# Reading an antibody interface on a Streptomyces hydrolase-domain protein

The target is a Streptomyces protein containing a 3-keto-disaccharide hydrolase domain. The site lies across several of its strands and the neighbouring loops, and the binder is an antibody Fv made of VH and VL chains. Nothing here has been tested at the bench: all structures and effects on binding are a model's predictions.

Target sequence: MPTPSRRGGPAGSTTGACWATSGGVLSETCGGAGGNKSIAGSTGWTDYRLAGDVRIDSGAQAGFVVRASDPGQGADALDGYYIGVSSRRIVLGEQNGAWKELAQTAVPGGLATGRWYHLTVKAVGCALTVTGRPSGSPAPPTGFTYQDPDCSFTRGAIGVRDQAGTASWRHLTVTGSG

Starting design: VH: QVQLQESGAEVMKPGASVKISCKATGYNIKNFAMEWVKQRPGHGLEWIGEIDPRKGYTYYNEKFKGKATFTADTSSNTAYMQLSSLTSEDSAVYYCARIEQDSFYWGQGTTLTVSS VL: DIELTQSPATLSVTPGDSVSLSCRASQSVDLLLHWYQQKSHESPRLLIKYAAILASGIPSRFSGSGSGTDFTLSINSVETEDFGMYFCQQAGSTPYTFGGGTKLEIK

The two are predicted to dock like this:
């Protein structure tokens, strides 16, 4: 299942972000108040698991998008689900030119900026299963499964996104395309 | 769509305890932390702390440790704050809220009056 | 705790004036600063999130700017419905804290 483990430059990005790669790490380095995003893969993918490491370099939060299409300028200019981590929480929401927050859970012990966090999201049918733990930690992951009663997005690509800050990603893998 | 409905105003004597409720509609409280905020006239707004109803984790602002206790009942979709050993300094409006992330909702406030 | 200092405490203006309200943090909160309006006997209403993002349903005459420790809420051409209290709130570290507020009143 070799798919984008990192992306070079702004392909798939539609906001005024600075994207760089170095040593297998993809970074967004300009920040700004809105959400910066870059997507990859196929908008035809349905059921899959995205896993990788995310690091908040500054600001509010960063993470993944799944079942994504139509990325555009602006904080919520994307069709798809966003799964992010902040200093205190893992969050799940949907975007369609607007933000609808669906669920969150606490990050035990918090997450300091500059620390790698291993984040996973599995999309199967209308269910999203999210887990997180500090990268390399033997501790059990935290997380949840959310059953989306609207089943808002059933297919789409993967990607990365930050909000109100800068972030980095590494070791991205996707498995189980439907 | 999302609403946070708090219990009604309370008048209490010093030394008593009170339990303020916050019933959520439009979402399941297990999916979001619930924040509690105090507002006294002339003193602005103070964050009391929060509960994560999914895990039962609580965090209290140090100023309110021993004063406030948070609980949640996911079956009734309701969060609670108990205030103990009431004094006149506890007279305030108390809000339940979601005041973090991209979704910001506030209850209508519960006025507590502590008087002898 | 991160202290938020709002200035001025009171701002008296005529409708149609443009104004700026200041919020200064005792240490950096990056972009994790929100602005609320509160009218008498009401709950706070979110105006601006993350320093600069206009909340849903808020008129475009409101805007926010700043990062780190210095933040500004601007109201271009104040309307009569804008009079009331304005608070900043930081979400950079716990405990979350609020500024003391700026009262915007008719001159």
């Amino acid at each position: 299942m070799p798919t984008p483990s990192r992306r070079g430059g702004p392909a798939g990005s539609t906001t005024g972000a600075c994207w760089a790669t170095s040593g297998g790490v993809l970074s967004e380095t300009c920040g700004g108040a809105g959400g910066n995003k870059s997507i990859a893969g196929s908008t035809g993918w349905t059921d899959y698991r995205l896993a990788g490491d995310v690091r908040i370099d500054s600001g509010a939060q960063a993470g993944f998008v799944v079942r994504a299409s139509d990325p555009g300028q602006g904080a919520d200019a994307l069709d798809g689900y966003y799964i992010g981590v902040s200093s205190r929480r893992i969050v799940l929401g949907e975007q369609n030119g607007a933000w609808k927050e669906l669920a969150q859970t606490a990050v035990p012990g918090g997450l300091a900026t500059g620390r790698w966090y291993h984040l996973t999201v599995k999309a199967v049918g209308c269910a999203l299963t999210v887990t997180g733990r500090p990268s390399g930690s033997p501790a059990p992951p935290t997380g949840f499964t959310y059953q989306d009663p609207d089943c808002s997005f059933t297919r789409g690509a993967i990607g990365v996104r930050d909000q109100a800050g800068t972030a980095s990603w590494r070791h991205l893998t996707v498995t189980g395309s439907g | 769509q999302v609403q946070l409905q708090e219990s009604g105003a309370e008048v209490m004597k010093p030394g008593a305890s009170v339990k303020i409720s916050c019933k959520a509609t439009g979402y399941n409280i297990k999916n979001f932390a619930m924040e509690w905020v105090k507002q006294r006239p002339g003193h602005g707004l103070e964050w009391i702390g929060e509960i994560d109803p999914r895990k039962g984790y609580t965090y209290y602002n140090e100023k309110f440790k021993g004063k406030a206790t948070f609980t949640a009942d996911t079956s009734s979709n309701t969060a609670y704050m108990q205030l103990s050993s009431l004094t006149s300094e506890d007279s305030a409006v108390y809000y339940c809220a979601r005041i973090e992330q991209d979704s910001f909702y506030w209850g209508q406030g519960t006025t507590l009056t502590v008087s002898s | 705790d991160i202290e938020l200092t709002q200035s001025p405490a009171t701002l008296s203006v005529t409708p149609g004036d443009s104004v700026s309200l200041s919020c200064r943090a005792s240490q950096s909160v990056d972009l994790l600063l929100h602005w609320y309006q509160q009218k008498s006997h009401e709950s706070p209403r979110l105006l601006i999130k993350y320093a600069a993002i206009l909340a849903s349903g808020i008129p475009s005459r409101f805007s926010g700017s700043g990062s780190g420790t210095d933040f500004t809420l601007s109201i271009n051409s104040v309307e009569t419905e804008d009079f009331g209290m304005y608070f900043c709130q930081q979400a950079g570290s716990t405990p979350y804290t609020f500024g003391g507020g700026t009262k915007l009143e008719i001159k």

Numbering runs sequentially along each chain rather than following an antibody scheme. Binder residues carry a VH or VL label, and unlabelled residues belong to the target. Each round mutates the reference, the best design so far, and is compared with it.

## Round 1: VL Y50K

Q: What happens when VL Y50K puts a lysine in CDR-L2?

A: The variant is less likely to bind, by the model, so the reference stands. VL Tyr50 rests against Ala60 and Ala164, whereas lysine only grazes Gln163 and Ala164. Hydrogen bonds also shift around VH, with both gains and losses. A broad ring probably covers these small nonpolar residues better than a flexible, charged chain.

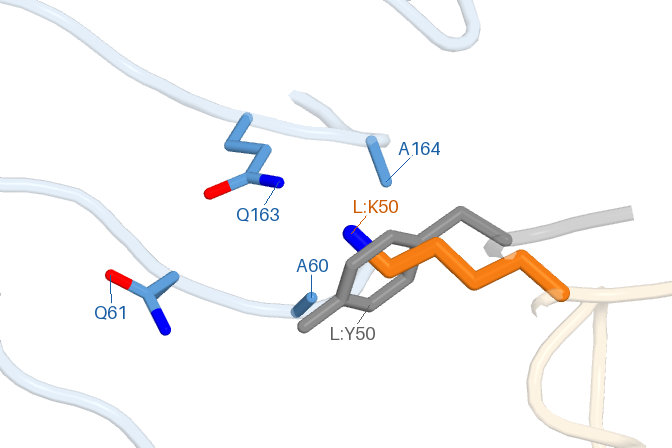
VL Y50K beside Ala60, Gln61, Gln163 and Ala164, with the old side chain gray, the new one orange and target residues blue. The close-ups each come from a single predicted structure, whose polar contacts are dashed; some don't hold up in repeat predictions, and the text doesn't count them.

## Round 2: VH A33E and VH Q101M

Q: How does the design fare with VH A33E in CDR-H1 and VH Q101M in CDR-H3?

A: It scores far below the reference in the prediction and is dropped. In the reference, the backbone of VH Ala33 hydrogen-bonds to Gln104, and VH Gln101 bonds to Gln61. The variant cannot be placed reliably, so its contacts are unknown. Glutamate may crowd the first site, and methionine lacks the amide used at the second.

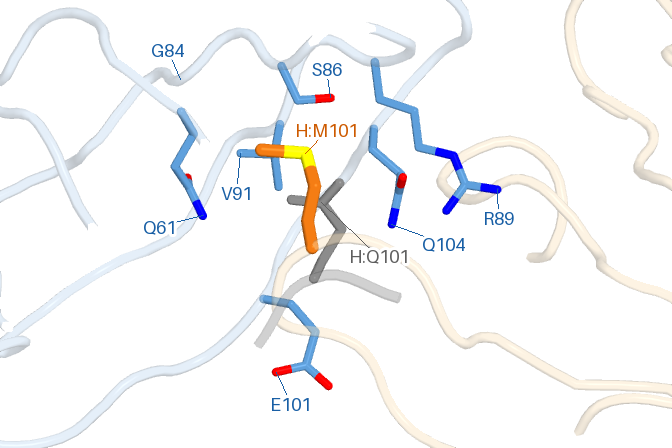
VH Q101M with Gln61, Ser86, Arg89, Glu101 and Gln104.

## Round 3: VH Y57H and VL D30A

Q: What about VH Y57H in CDR-H2 together with VL D30A in CDR-L1?

A: By the model, this pair is far less likely to bind, and neither mutation is kept. VH Tyr57 only brushes Ala106 and Pro108, while VL Asp30 lies against Gly59 and hydrogen-bonds to its backbone. No dependable complex emerges for the variant. Alanine cannot make that side-chain bond, although the histidine could share the blame.

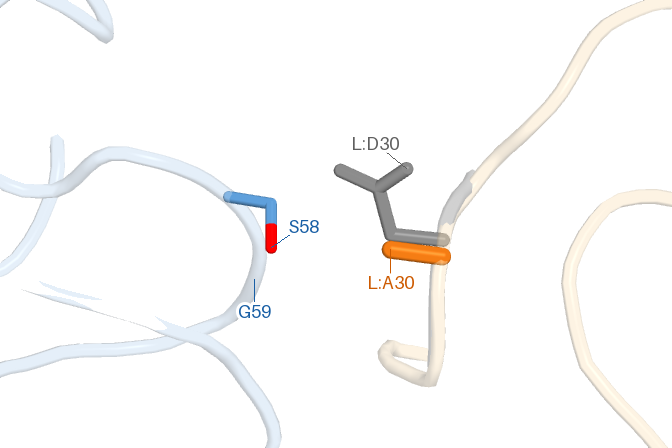
VL D30A next to Ser58 and Gly59.

## Round 4: VH E50P

Q: Where does VH E50P, at the start of CDR-H2, leave the design?

A: Far below the reference in predicted score, so the glutamate stays. VH Glu50 forms salt bridges with Arg88 and Arg89, and with proline the model finds no convincing arrangement. Losing the charge partner of these arginines is a plausible cause, but proline may also distort the antibody's strand.

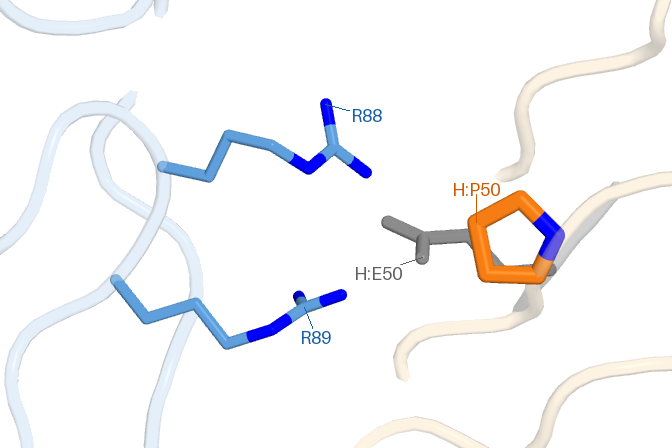
VH E50P overlaid on the reference pose, with Arg88 and Arg89.

## Round 5: VL L32M and VL Y96K

Q: What follows from VL L32M in CDR-L1 and VL Y96K in CDR-L3?

A: Binding becomes far less likely, by the model, and the reference is unchanged. VL Leu32 sits against Gly59 and Ala60, and VL Tyr96 both touches and hydrogen-bonds to Arg88. The variant's placement is too uncertain to read. A positive lysine facing an arginine is the natural suspect, though it is not tested alone.

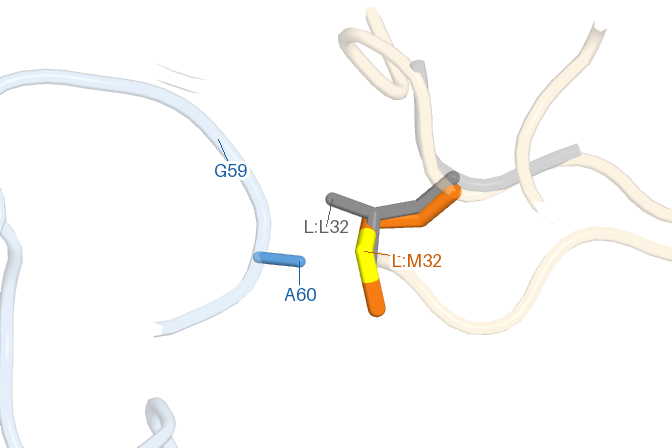
VL L32M overlaid on the reference pose, with Gly59 and Ala60.

## Round 6: VH R54Y and VL D30N

Q: How do VH R54Y in CDR-H2 and VL D30N in CDR-L1 compare with the reference?

A: The modelled variant scores far below it and is set aside. VH Arg54 hydrogen-bonds to the backbone of Gln104 and leans on Phe144, while VL Asp30 bonds to the Gly59 backbone. The variant has no trustworthy pose. Tyrosine may not reproduce arginine's reach, and neutral asparagine may accept a hydrogen bond more weakly than aspartate.

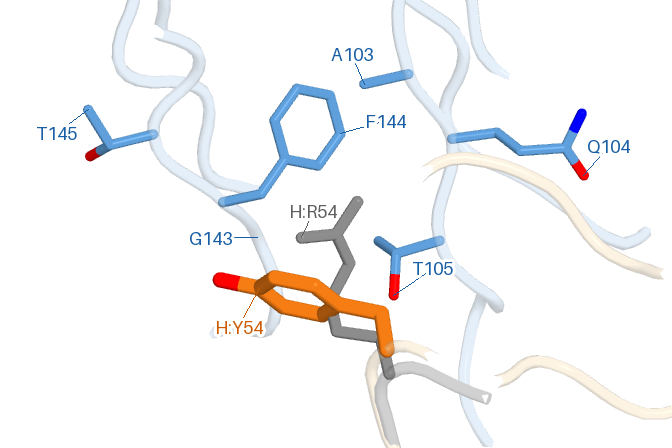
VH R54Y among Ala103, Gln104, Thr105 and Phe144.

## Round 7: VH Y57K and VH D102I

Q: What comes of pairing VH Y57K with VH D102I in CDR-H3?

A: The design is far less likely to bind, by the model, and both mutations are discarded. VH Tyr57 makes only glancing contact with Ala106 and Pro108, and VH Asp102 rests on Trp99. Isoleucine might seem a good neighbour for tryptophan, yet the variant cannot be positioned with confidence. The original contacts do not explain so large a fall.

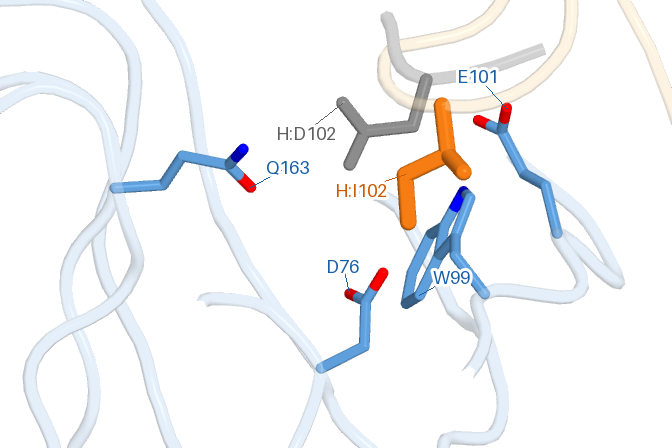
VH D102I overlaid on the reference pose, with Asp76, Trp99, Glu101 and Gln163.

## Round 8: VL L32I and VL T94V

Q: What do VL L32I and VL T94V, the latter in CDR-L3, do together?

A: They score above the reference in the prediction, and both are carried forward. VL Ile32 meets Gly59 and Ala60 as leucine does, and VL Val94 takes over threonine's contact with Arg88. Since the partners are the same, the contacts do not account for the gain. A subtly better fit is possible, and neither mutation can claim it alone.

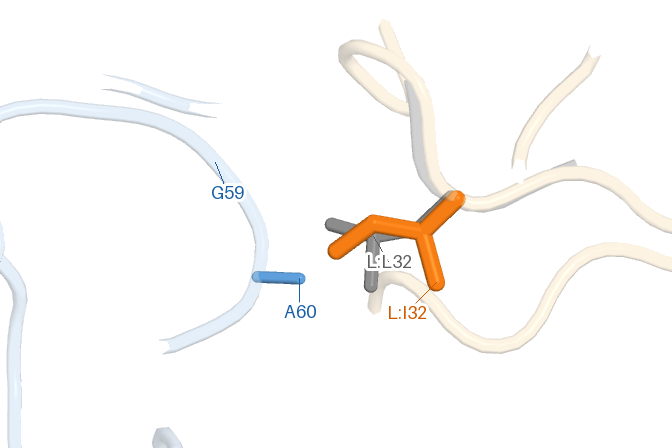
VL L32I beside Gly59 and Ala60.

## Round 9: VH F32L and VL A52S

Q: How does the model judge VH F32L in CDR-H1 with VL A52S in CDR-L2?

A: It finds the pair more likely to bind, making this the new reference. VH Leu32 keeps phenylalanine's contacts with Glu101, Ala103 and Gln104 but loses Leu102. VL Ser52, like the alanine, just skims the target's Ala33. Elsewhere, VH Arg98 gains a hydrogen bond to Gln104, and VH Ser103 loses one to Glu101. The smaller leucine may let neighbouring residues settle differently, though its effect is not isolated.

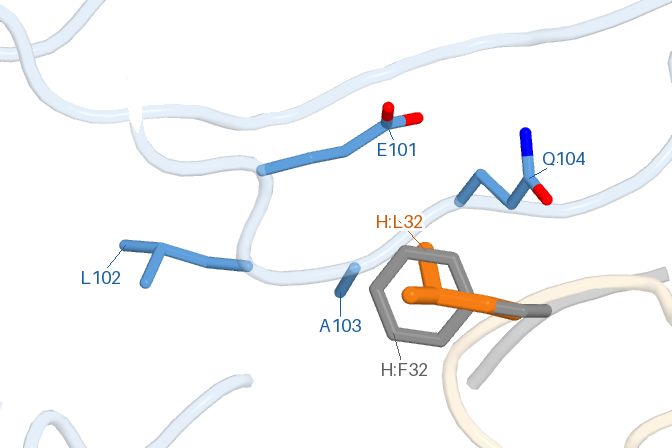
VH F32L alongside Glu101, Leu102, Ala103 and Gln104.

## Round 10: VH Y57W and VL I53L

Q: What is the effect of VH Y57W plus VL I53L in CDR-L2?

A: The predicted score rises above the reference, and both mutations are adopted. VH Tyr57 has no consistent contact in the reference, but tryptophan lies against Ala106 and Pro108. VL Leu53 keeps isoleucine's contact with the target's Ala33 and adds Gly34 and Ala75. VH Gln101 also picks up Arg89 and a hydrogen bond to Ser86. Fuller coverage of small nonpolar residues is a likely reason, and either mutation could contribute.

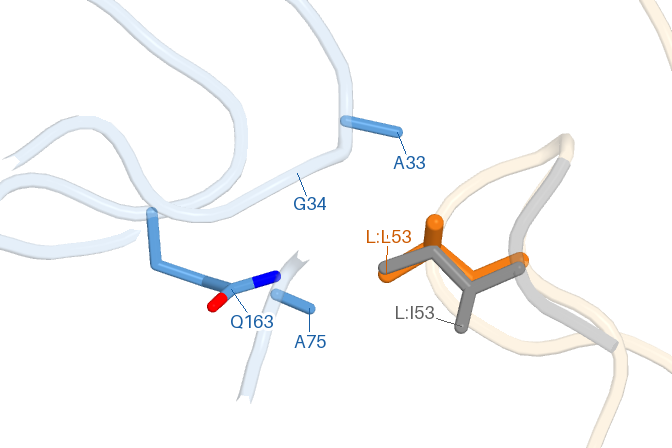
VL I53L with the target's Ala33, Gly34, Ala75 and Gln163.

## Round 11: VH S103K

Q: What changes when VH S103K lengthens a side chain in CDR-H3?

A: The variant is less likely to bind, by the model, and serine is retained. VH Ser103 touches Glu101 and forms a backbone hydrogen bond with it. Lysine could in principle pair with that glutamate, but it makes no lasting target contact. VH Arg98 also loses its bond to Gln104, and VH Gln101 lets go of Ser86 and Arg89, suggesting that the longer side chain unsettles the loop.

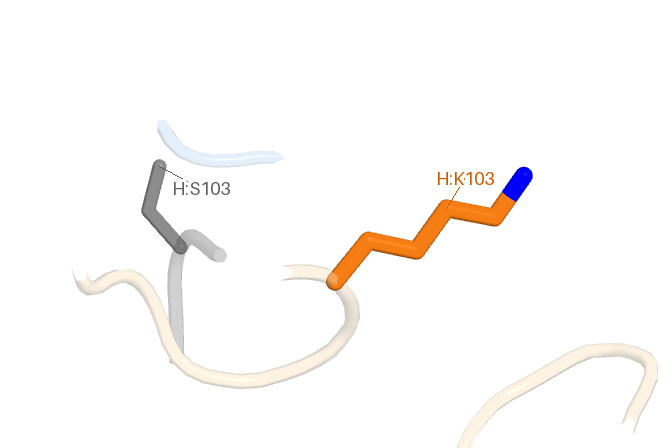
VH S103K, with the old binder overlaid on the new pose and no target residue near enough to draw.

## Round 12: VH A33V and VL I32P

Q: How does the combination of VH A33V and VL I32P turn out?

A: It scores below the reference in the model and goes no further. VH Val33 preserves alanine's backbone bond to Gln104 and adds contact with Arg89 and Gln104. VL Pro32, however, only grazes Ala60, where isoleucine sits snugly, and VH Gln101 loses its bond to Ser86. Either looser VL packing or crowding by valine could be responsible.

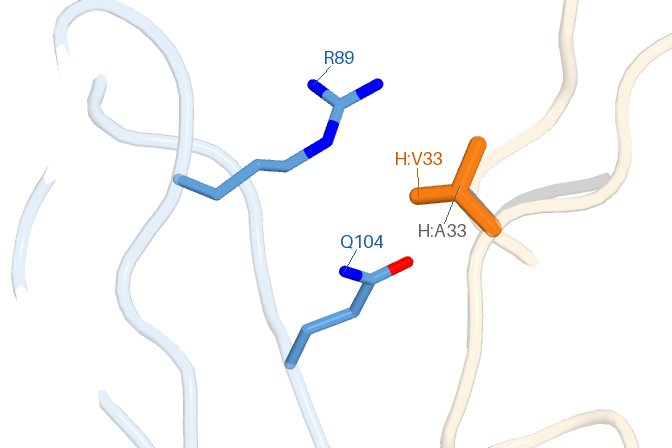
VH A33V near Arg89 and Gln104.

## Round 13: VH A33P and VH S103P

Q: What happens with prolines from both VH A33P and VH S103P?

A: The model rates binding far less likely, and the reference holds. VH Ala33 and VH Ser103 make backbone hydrogen bonds with Gln104 and Glu101, respectively, and the variant yields no credible complex. Proline lacks a backbone NH and restricts loop shape, so it could disrupt either site.

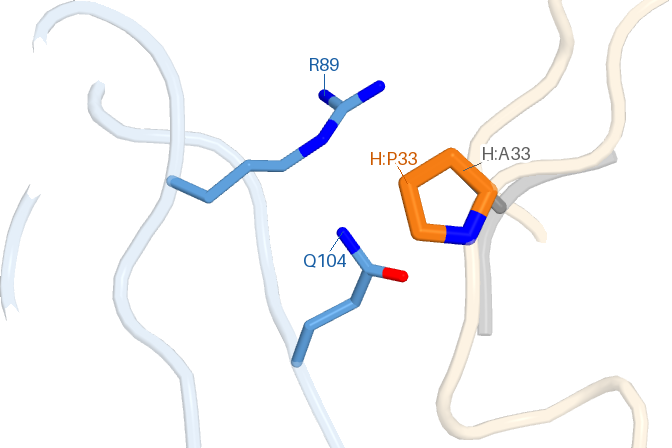
VH A33P overlaid on the reference pose, with Arg89 and Gln104.

## Round 14: VH I99N

Q: What does VH I99N do in CDR-H3?

A: It makes the design more likely to bind, by the model, and joins the reference. VH Ile99 has no persistent target contact, whereas VH Asn99 hydrogen-bonds to Gln104 through both backbone and side chain. VH Gln101 also gains contact with Trp99.

There are costs: VH Arg98 loses its links to Glu101 and Gln104, while VH Glu100 gives up a salt bridge with Arg88 and moves against the like-charged Glu101. The new bonds to Gln104 appear to outweigh these.

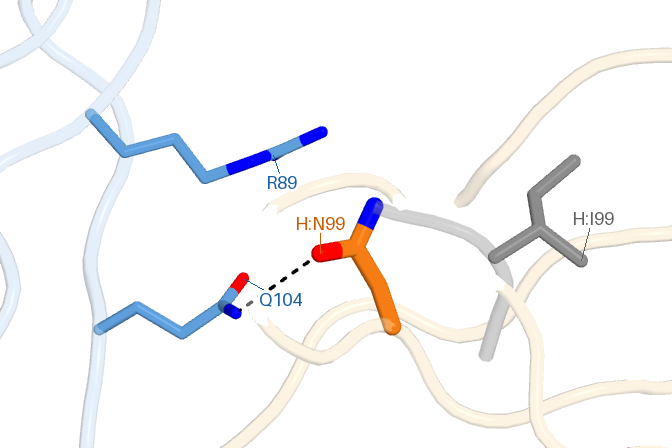
VH I99N with Arg89 and Gln104, the old binder overlaid on the new pose.

## Round 15: VH N99S and VL Y96L

Q: How do VH N99S and VL Y96L fare together?

A: They score about level with the reference in the prediction and are not taken up. VH Ser99 keeps the backbone bond to Gln104 but trades asparagine's side-chain bond for one to Arg89. VL Leu96 loses tyrosine's hydrogen bonds to Arg88 and Arg89 and only brushes Arg88, while VH Asp102 gains a salt bridge with Arg88. Gains and losses may cancel, and the tyrosine seems replaceable in this setting.

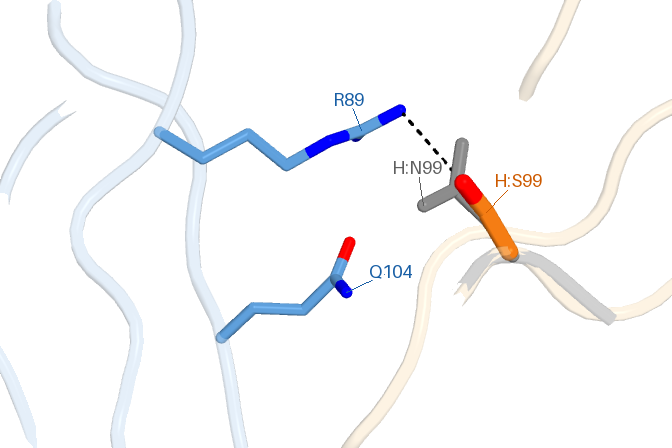
VH N99S beside Arg89 and Gln104.

## The resulting design

The best design comes from round 14. It carries VH F32L, Y57W and I99N, with VL L32I, A52S, I53L and T94V. The model scores it far above the start and is confident of its interface.

Final design: VH: QVQLQESGAEVMKPGASVKISCKATGYNIKNLAMEWVKQRPGHGLEWIGEIDPRKGWTYYNEKFKGKATFTADTSSNTAYMQLSSLTSEDSAVYYCARNEQDSFYWGQGTTLTVSS VL: DIELTQSPATLSVTPGDSVSLSCRASQSVDLILHWYQQKSHESPRLLIKYASLLASGIPSRFSGSGSGTDFTLSINSVETEDFGMYFCQQAGSVPYTFGGGTKLEIK

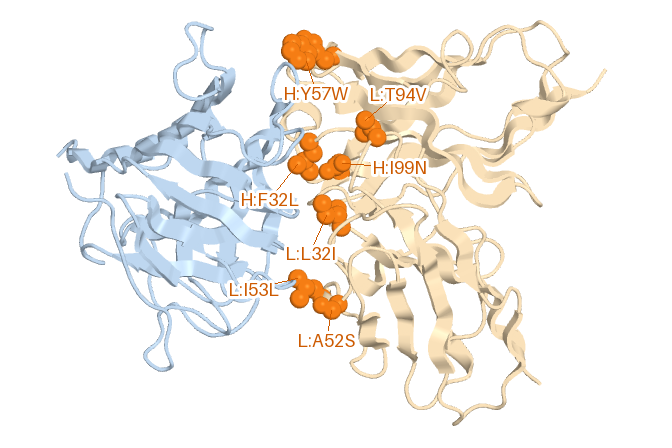
The whole final complex, with the target pale blue, the binder pale orange and side chains that differ from the start as orange spheres.

## What this target wants

The predictions favor acidic partners for the target's arginines. VH Glu50 pairs with Arg88 and Arg89, and VH Glu35 and VH Asp102 with Arg89. VL Tyr96 adds hydrogen bonds there.

Around Gln104, they favor an intact hydrogen-bond network, supplied by the backbones of VH Asn31 and VH Ala33, the long side chain of VH Arg54, and a small polar residue such as VH Asn99. VH Leu32 lies alongside, and VH Asp52 bonds to the Ala106 backbone. On the light chain, VL Asp30 does the same for Gly59.

The small nonpolar residues appear to want hydrophobic cover: VH Trp57 over Ala106 and Pro108, VL Tyr50 over Ala60 and Ala164, VL Ile32 against Ala60, and VL Leu53 over the target's Ala33 and Ala75.

The clearest mutations to avoid, each tested alone in the model, are VH E50P, VH S103K and VL Y50K. Paired mutations also suggest caution about lysine facing Arg88, proline in the contacting loops, enlarging VH Ala33, and replacing VH Arg54 or VL Asp30.